Substitutions in a nanobody designed against a fungal DUF427 protein

The target is a DUF427 domain-containing protein from Dikarya, or possibly one domain of it: MSCATAKIGKTVLAKTDQWECVEGNVYFPRSSLQDSTGAFSLVKCDASTHCPWKGKASYYDIVIAETETVISEAAWYYEEPYKAAQNIKDYIAFYKNKVDVVVVVE

The starting nanobody is: QVQLQESGGGLVQAGGSLRLSCAASGTSISSYSAGWYRQAPGKERELVAGISTDSEAQYADSVKSRFTISRDNAKNTVYLQMNSLKPEDTAVYYCAASRVGPRYLVYWGQGTQVTVSS

A model of the two together, with the target as the first chain:
């Protein structure tokens, strides 16, 4: 069975069988976030970046509740992507050097 | 040292065509989304066209069907073919390349002037 998972250590941030893969990054629907458990929070920060194909990205820090660890600017999303990237509107992606993102196909 | 070098700008009559080139050095452009932006006097810089790492294109509504963005990764170059040019296309055109992983990187060219006379 196919599954995409994002985690930091033992803390699962997102898990889904429905994701988008765009330019080598995994984009998780917001419904897949495991944030109701209180184990972590996503805190919007002032950082932004721009892609000429996708548009402007907004960023989150990730706060791990148990350790109070802050992983700065670890996740991004596109609030108003350009037409070609509408399939990832509001989906969340994670930097792979900060978050363990694993996709299993089959 | 990563550099983007634009060329191909100039003066052209309305209805004419120009082809802009953006040659990258110091990195392989193949791992970047690339694009063209323009800035007319007294206006903010605006997106003209973007192209994904998989060569999927995106255009501003004002240039759709007239402009074509493409990339040639073997030549480390991104192109903008501009047809049916209008005076309102007059601007400095900038090439940009960006990618997100493992961290955000962005590079800009110095700009090339395009002037469309009526």
């Amino acid at each position: 069975m196919s599954c995409a998972t994002a985690k930091i250590g033992k803390t699962v941030l997102a898990k889904t069988d429905q994701w988008e893969c765009v330019e080598g990054n995994v984009y998780f629907p917001r419904s897949s976030l495991q944030d109701s458990t209180g184990a972590f929070s996503l805190v919007k920060c002032d950082a932004s970046t721009h892609c000429p194909w996708k548009g402007k990205a907004s960023y989150y820090d990730i706060v791990i509740a148990e350790t109070e660890t802050v992983i700065s600017e670890a996740a991004w999303y596109y609030e108003e992507p350009y037409k070609a990237a509408q399939n990832i509107k509001d989906y969340i992606a994670f930097y792979k050097n900060k978050v363990d993102v694993v996709v299993v196909v089959e | 040292q990563v550099q983007l070098q634009e060329s191909g700008g100039g003066l052209v009559q309305a209805g004419g065509s120009l082809r802009l080139s953006c040659a990258a050095s110091g990195t392989s452009i193949s791992s970047y989304s690339a694009g063209w932006y323009r800035q007319a006097p007294g206006k903010e810089r605006e997106l003209v066209a973007g192209i994904s790492t998989d060569s999927e294109a995106q255009y501003a509504d004002s240039v759709k069907s007239r402009f074509t963005i493409s990339r040639d990764n073997a030549k480390n170059t991104v192109y903008l073919q501009m047809n049916s040019l209008k005076p309102e296309d007059t601007a400095v055109y900038y090439c940009a390349a960006s990618r997100v992983g493992p961290r955000y990187l962005v590079y800009w060219g110095q700009g090339t002037q395009v002037t469309v006379s009526s």

The site centers on the target's stretch from Thr49 to Trp53, where a strand runs into a loop, along with its Glu23, Trp76, Tyr82 and Tyr95. At the start, the nanobody's CDR1 and CDR2 loops meet target Glu23, Pro52 and Trp53. Its framework covers target His50, Pro52 and Tyr82, while CDR3 reaches target Thr49, Trp76 and Tyr95.

All structures and changes in binding described here are predictions, not measurements. Numbering runs sequentially along each chain, not by an antibody scheme, and residues are the nanobody's unless marked as the target's. Each mutant is made from the best design so far and compared with it.

The first mutant has glutamine in place of Ser33 and ranks far worse. This CDR1 serine hydrogen-bonds to target Glu23 and rests against target Pro52. The mutant cannot be placed reliably on the target, which suggests that a longer side chain does not fit, even a polar one.

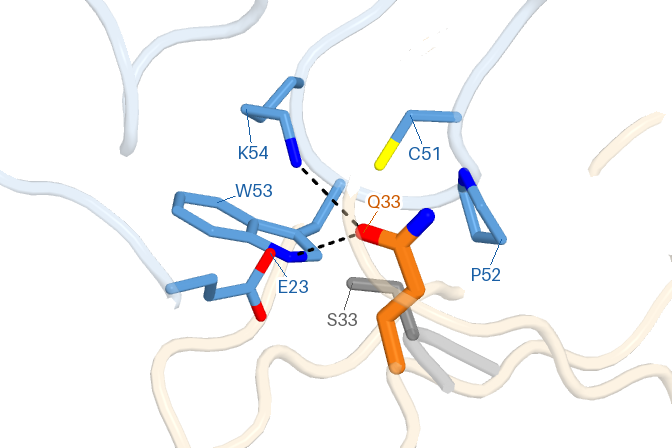
Glutamine in place of Ser33 near target Glu23, Pro52 and Trp53, with the old side chain gray, the new one orange and target residues blue. The close-ups each come from a single predicted structure, whose polar contacts are dashed; the discussion ignores those that don't recur across predictions.

With arginine in place of Ser33, serine in place of Gly35 and alanine in place of Val100, predicted binding is much weaker. No dependable complex emerges. Arginine could in principle pair with target Glu23 but may be too long, and alanine shortens a CDR3 side chain that lay against target Trp76 and Tyr95. Their separate effects are unknown.

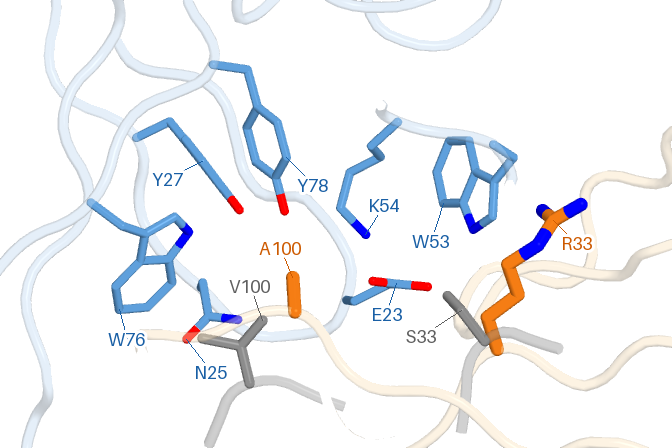
Arginine in place of Ser33 and alanine in place of Val100, with target Glu23, Trp53 and Trp76.

Proline in place of Arg103 ranks better and becomes the best design so far. The arginine only grazes target Tyr95, and the proline makes no lasting contact. Nearby, however, the Val100 backbone gains a hydrogen bond to that tyrosine and Pro102 settles against it, although Tyr37 loses its contacts with target His50. Proline restricts the backbone, so it may help by shaping CDR3.

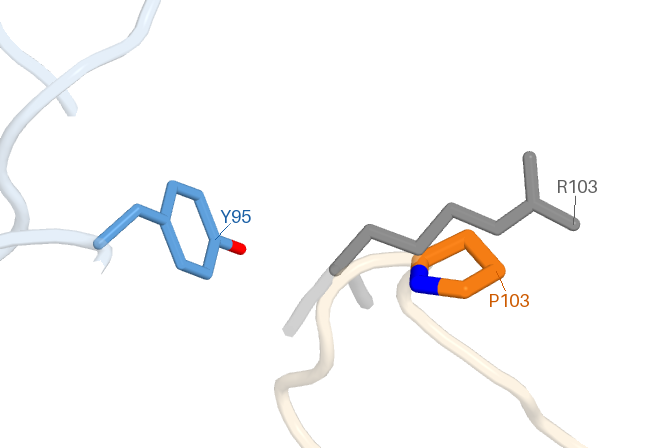
Proline in place of Arg103, with target Tyr95.

Tyrosine in place of Gly101 is computed to be unfavorable. The glycine lies at the edge of target Tyr95, and the new ring finds no steady partner. Val100 shifts from target Trp76 to target Glu23, and despite new hydrogen bonds elsewhere, the loop may be better served by glycine's flexibility.

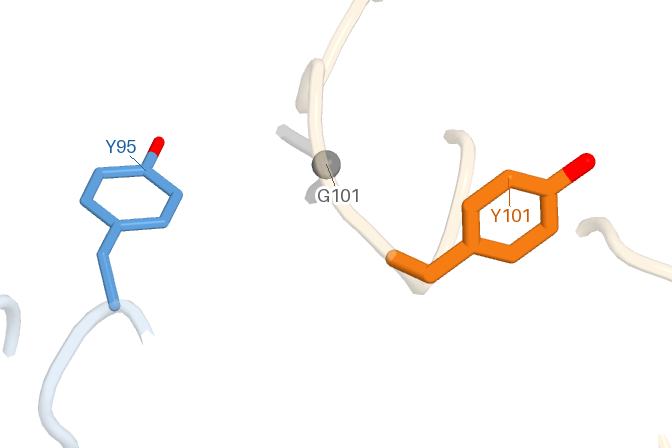
Tyrosine in place of Gly101, with target Tyr95.

A mutant with leucine in place of Ser52 ranks far worse. This CDR2 serine sits against target Glu23 and Trp53. Leucine might seem a good partner for tryptophan, but the model no longer settles on a binding position, probably for lack of room.

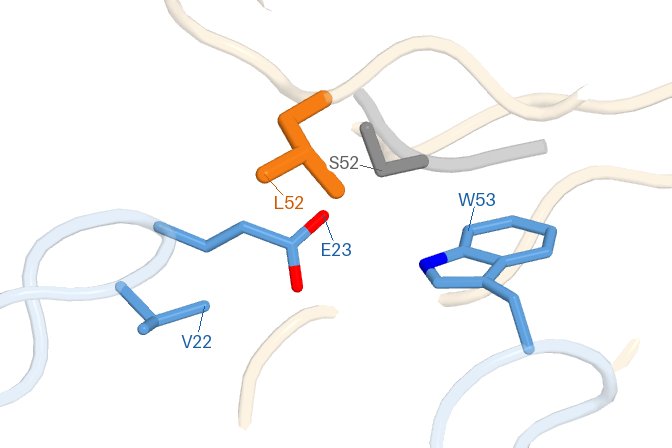
Leucine in place of Ser52, with target Glu23 and Trp53.

Combining threonine in place of Ser98, lysine in place of Tyr104 and threonine in place of Val106 gives weaker predicted binding. Thr98 keeps the serine's hydrogen bond to the backbone of target His50. Lys104 gives up the tyrosine's bond to that backbone but reaches target Tyr59, Tyr78 and Tyr95, while Thr106 engages target His50. The Val100 backbone loses its bond to target Tyr95, but with so much gained, the contacts do not readily explain the result.

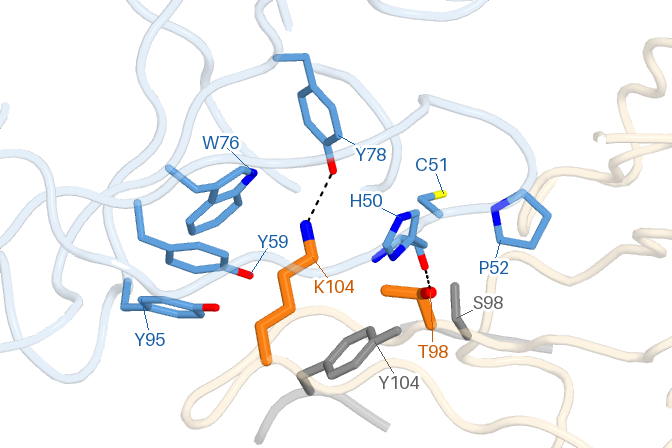
Lysine in place of Tyr104 and threonine in place of Ser98, with target His50, Tyr59, Tyr78 and Tyr95.

Phenylalanine in place of Gly50 is computed to be strongly unfavorable. The glycine, in CDR2, just brushes target Pro52 and Trp53, and the mutant yields no trustworthy complex. The absence of a side chain is probably what lets this target loop come close.

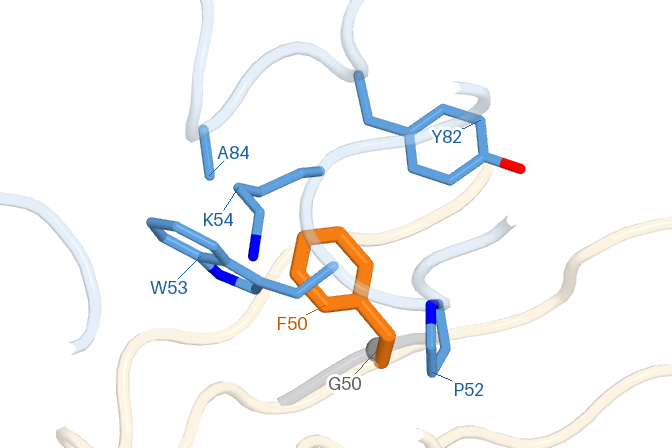
Phenylalanine in place of Gly50, laid onto the earlier design's pose, with target Pro52, Trp53 and Tyr82.

With arginine in place of Ser33, alanine in place of Ser52 and aspartate in place of Pro102, the design ranks far worse. The original residues touch target Glu23, Pro52, Trp53, Tyr95 and Asn97, and the mutant's placement is uncertain. A long side chain at position 33 is again suspect, though not isolated here.

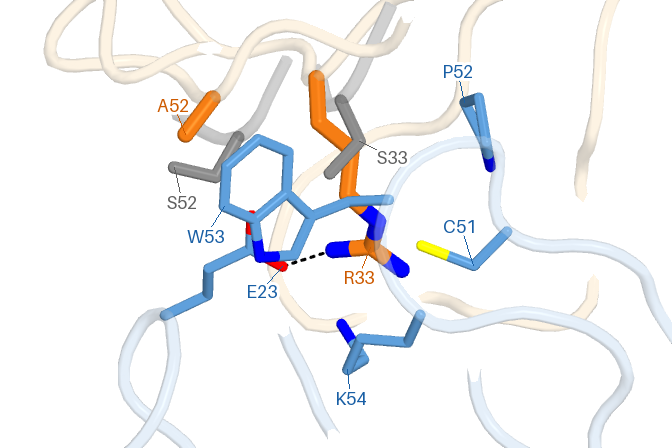
Arginine in place of Ser33 and alanine in place of Ser52, with target Glu23, Pro52 and Trp53.

Alanine in place of Ser52, on its own, leaves predicted binding about the same and is not kept. It stays against target Trp53 while losing touch with target Glu23. In this design, small size appears to matter more than the hydroxyl.

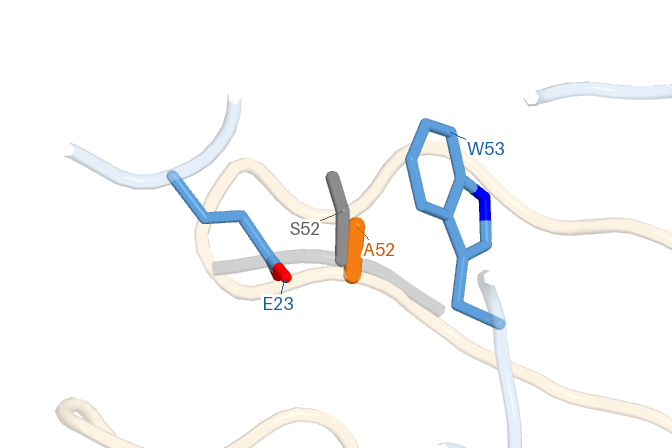
Alanine in place of Ser52, with target Glu23 and Trp53.

Threonine in place of Ser98, tyrosine in place of Gly101 and asparagine in place of Pro102 together rank worse. Thr98 adds contact with target Cys51, Tyr101 only skims the surface, and Asn102 keeps target Tyr95 but loses target Asn97. Val100 again leaves target Trp76, as with Tyr101 alone, so the tyrosine may account for the decline.

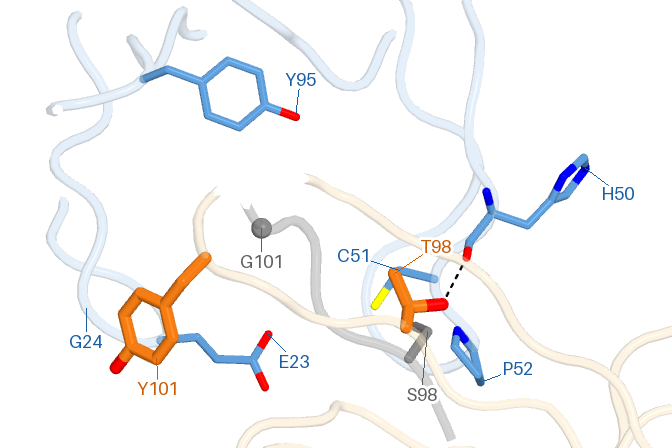
Threonine in place of Ser98 and tyrosine in place of Gly101, with target Glu23, His50, Cys51 and Tyr95.

Predicted binding is weaker with phenylalanine in place of Tyr104. The ring remains against target Thr49 and reaches target Tyr59 and Trp76, but the hydrogen bond to the backbone of target His50 disappears with the hydroxyl. Extra nonpolar contact apparently does not repay that loss.

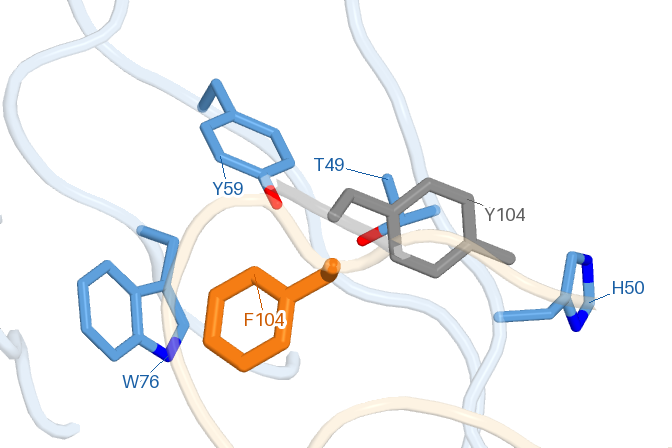
Phenylalanine in place of Tyr104, with target Thr49, His50, Tyr59 and Trp76.

A mutant with asparagine in place of Pro102, lysine in place of Tyr104 and threonine in place of Val106 ranks better and is carried forward, along with Pro103. Asn102 hydrogen-bonds to target Tyr95. Lys104 forms a salt bridge with target Glu73, and its backbone bonds to target Tyr59 and Tyr95. Thr106 meets target Thr49, where valine had no steady contact.

Elsewhere, Tyr37, Thr53 and Gln58 gain hydrogen bonds, while Asp61 loses a salt bridge to target Lys83 and Ser98 its bond to target His50. Lys104 and Thr106 ranked worse when combined with Thr98 and Pro102, so the benefit seems to depend on the whole loop, and no single substitution can be credited.

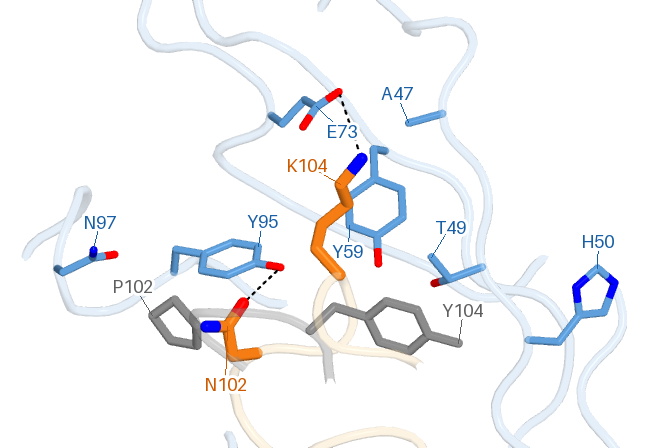
Lysine in place of Tyr104 and asparagine in place of Pro102, with target Tyr59, Glu73 and Tyr95.

Tyrosine in place of Ser98 is computed to be unfavorable. Where serine touches target Cys51, tyrosine spreads from target Thr49 to Pro52 and hydrogen-bonds to the threonine. But Tyr37 trades its bond to target Tyr82 for one to target His50, and Gln58 loses bonds to the backbone of target Trp53 and Lys83. The ring may be levering the rest of the interface out of position.

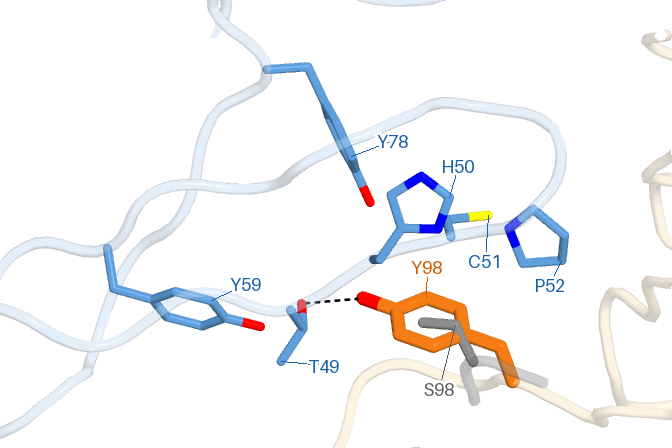
Tyrosine in place of Ser98, with target Thr49, His50, Cys51 and Pro52.

Threonine in place of Ser52 makes predicted binding much weaker. Contact with target Trp53 survives, but CDR2 loses hydrogen bonds from Thr53 to target Glu23, from the Glu56 backbone to target Trp53, and from Gln58 to the backbone of target Lys83. One added methyl group seems enough to disturb this network.

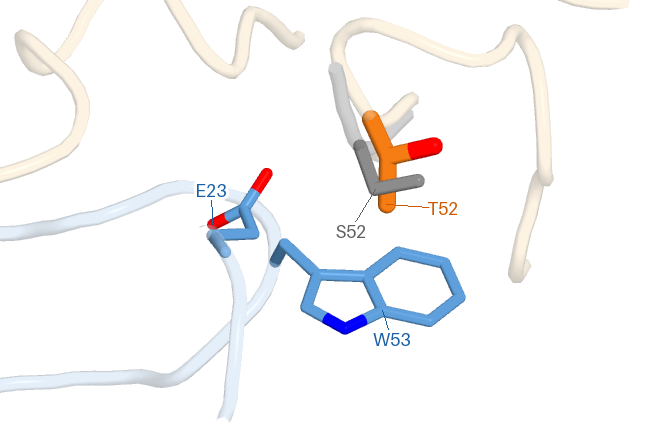
Threonine in place of Ser52, with target Glu23 and Trp53.

With serine in place of Ala34, valine in place of Ser52 and aspartate in place of Glu56, the mutant ranks worse. Ser34, like the alanine, is barely at the interface. Val52 touches target Trp53 and Ala84, but the shorter Asp56 lets go of the tryptophan and Thr53 loses its bonds to target Glu23. New bonds elsewhere apparently do not make up for the loosened CDR2.

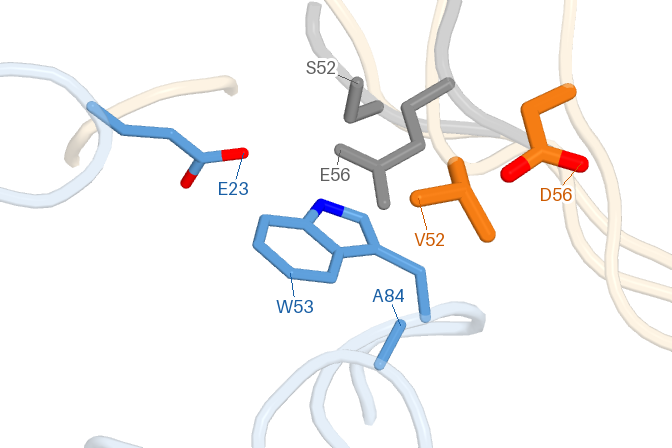
Valine in place of Ser52 and aspartate in place of Glu56, with target Glu23, Trp53 and Ala84.

Alanine in place of Ser52, now tested with the revised CDR3, ranks worse. Both residues lie against target Trp53, and the contacts offer no explanation. A substitution that was neutral in one design need not stay neutral in its successor.

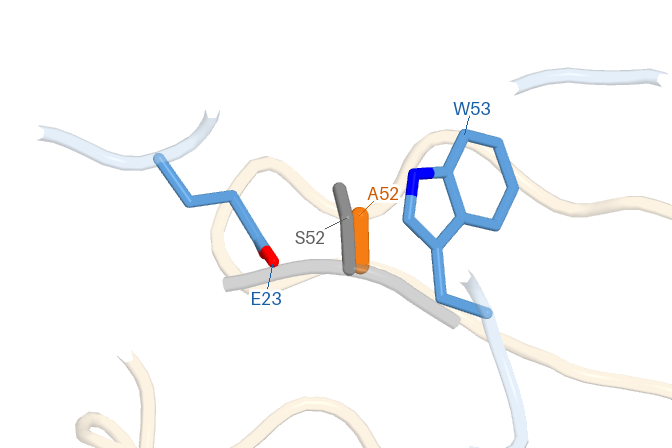
Alanine in place of Ser52 in the revised design, with target Glu23 and Trp53.

Phenylalanine in place of Ser33, tyrosine in place of Gly35 and histidine in place of Lys104 are together computed to be strongly unfavorable. No reliable arrangement is found. The CDR1 rings plausibly crowd target Pro52, phenylalanine cannot keep the hydrogen bond to target Glu23, and mostly neutral histidine is a poorer partner for target Glu73.

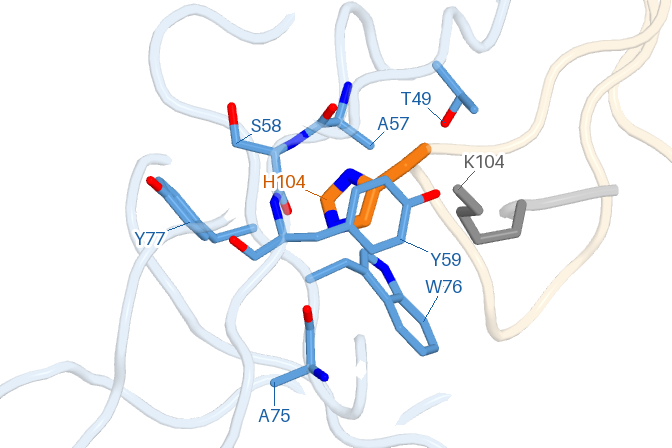
Histidine in place of Lys104, laid onto the earlier design's pose, with target Thr49, Tyr59 and Trp76.

With proline in place of Ser52, threonine in place of Ser98 and isoleucine in place of Pro103, the design ranks far worse. In the best design so far, Pro103 nestles among target Tyr59, Trp76 and Tyr95, and its backbone bonds to target Thr49. Isoleucine only grazes target Tyr95, and Asn102 loses its bond there. Thr98 gains a bond to the backbone of target His50, and the new proline still touches target Trp53, but Glu56 no longer lies against it. Either loop could be responsible.

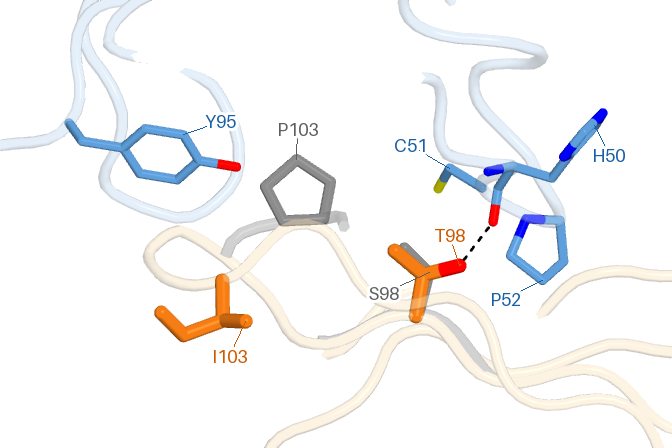
Isoleucine in place of Pro103 and threonine in place of Ser98, with the old binder laid onto the new pose beside target His50, Cys51 and Tyr95.

Lysine in place of Ala34, glutamine in place of Glu56 and tyrosine in place of Ala96 give much weaker predicted binding. Both alanines lie at the fringe of target Pro52, while Glu56 holds target Trp53. With no credible complex to inspect, crowding by the larger side chains is only a guess.

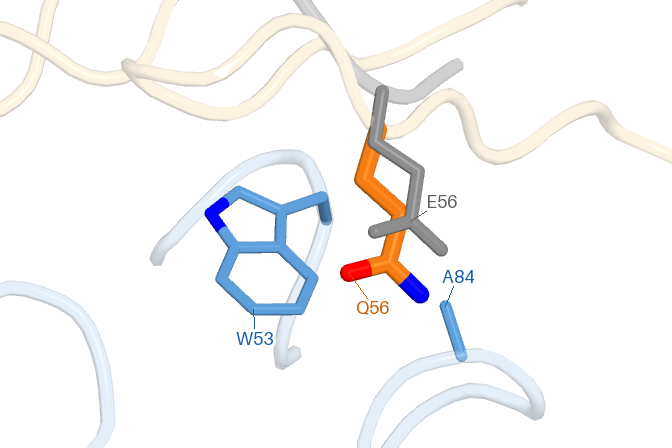
Glutamine in place of Glu56, with target Trp53 and Ala84.

The best design overall carries Asn102, Pro103, Lys104 and Thr106, all in CDR3. It ranks far better than the start, and its interface is predicted with confidence.

Its sequence is: QVQLQESGGGLVQAGGSLRLSCAASGTSISSYSAGWYRQAPGKERELVAGISTDSEAQYADSVKSRFTISRDNAKNTVYLQMNSLKPEDTAVYYCAASRVGNPKLTYWGQGTQVTVSS

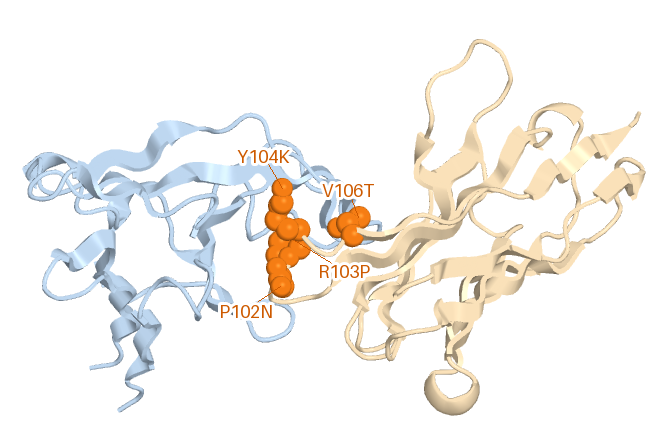
The whole final complex, with the target pale blue, the nanobody pale orange and the side chains that differ from the start as orange spheres.

The predictions favor a nanobody that leaves room for target Pro52 and Trp53, with serine at positions 33 and 52 and glycine at 50. Around these, Ser33 and Thr53 hydrogen-bond to target Glu23, Glu56 and Gln58 hold target Trp53, and framework Tyr37 and Leu47 cover target Pro52 and Tyr82. In CDR3, they favor a small Ser98, a flexible Gly101 and proline at 103 against the target's aromatic Tyr59, Trp76 and Tyr95. As a set, they also favor polar Asn102 for target Tyr95, positively charged Lys104 for target Glu73 and Thr106 beside target Thr49. They disfavor longer side chains at 33, branching at 52 and aromatic rings at 50, 98 or 101. Added contact at one position appears to be worth little if it costs the surrounding hydrogen bonds.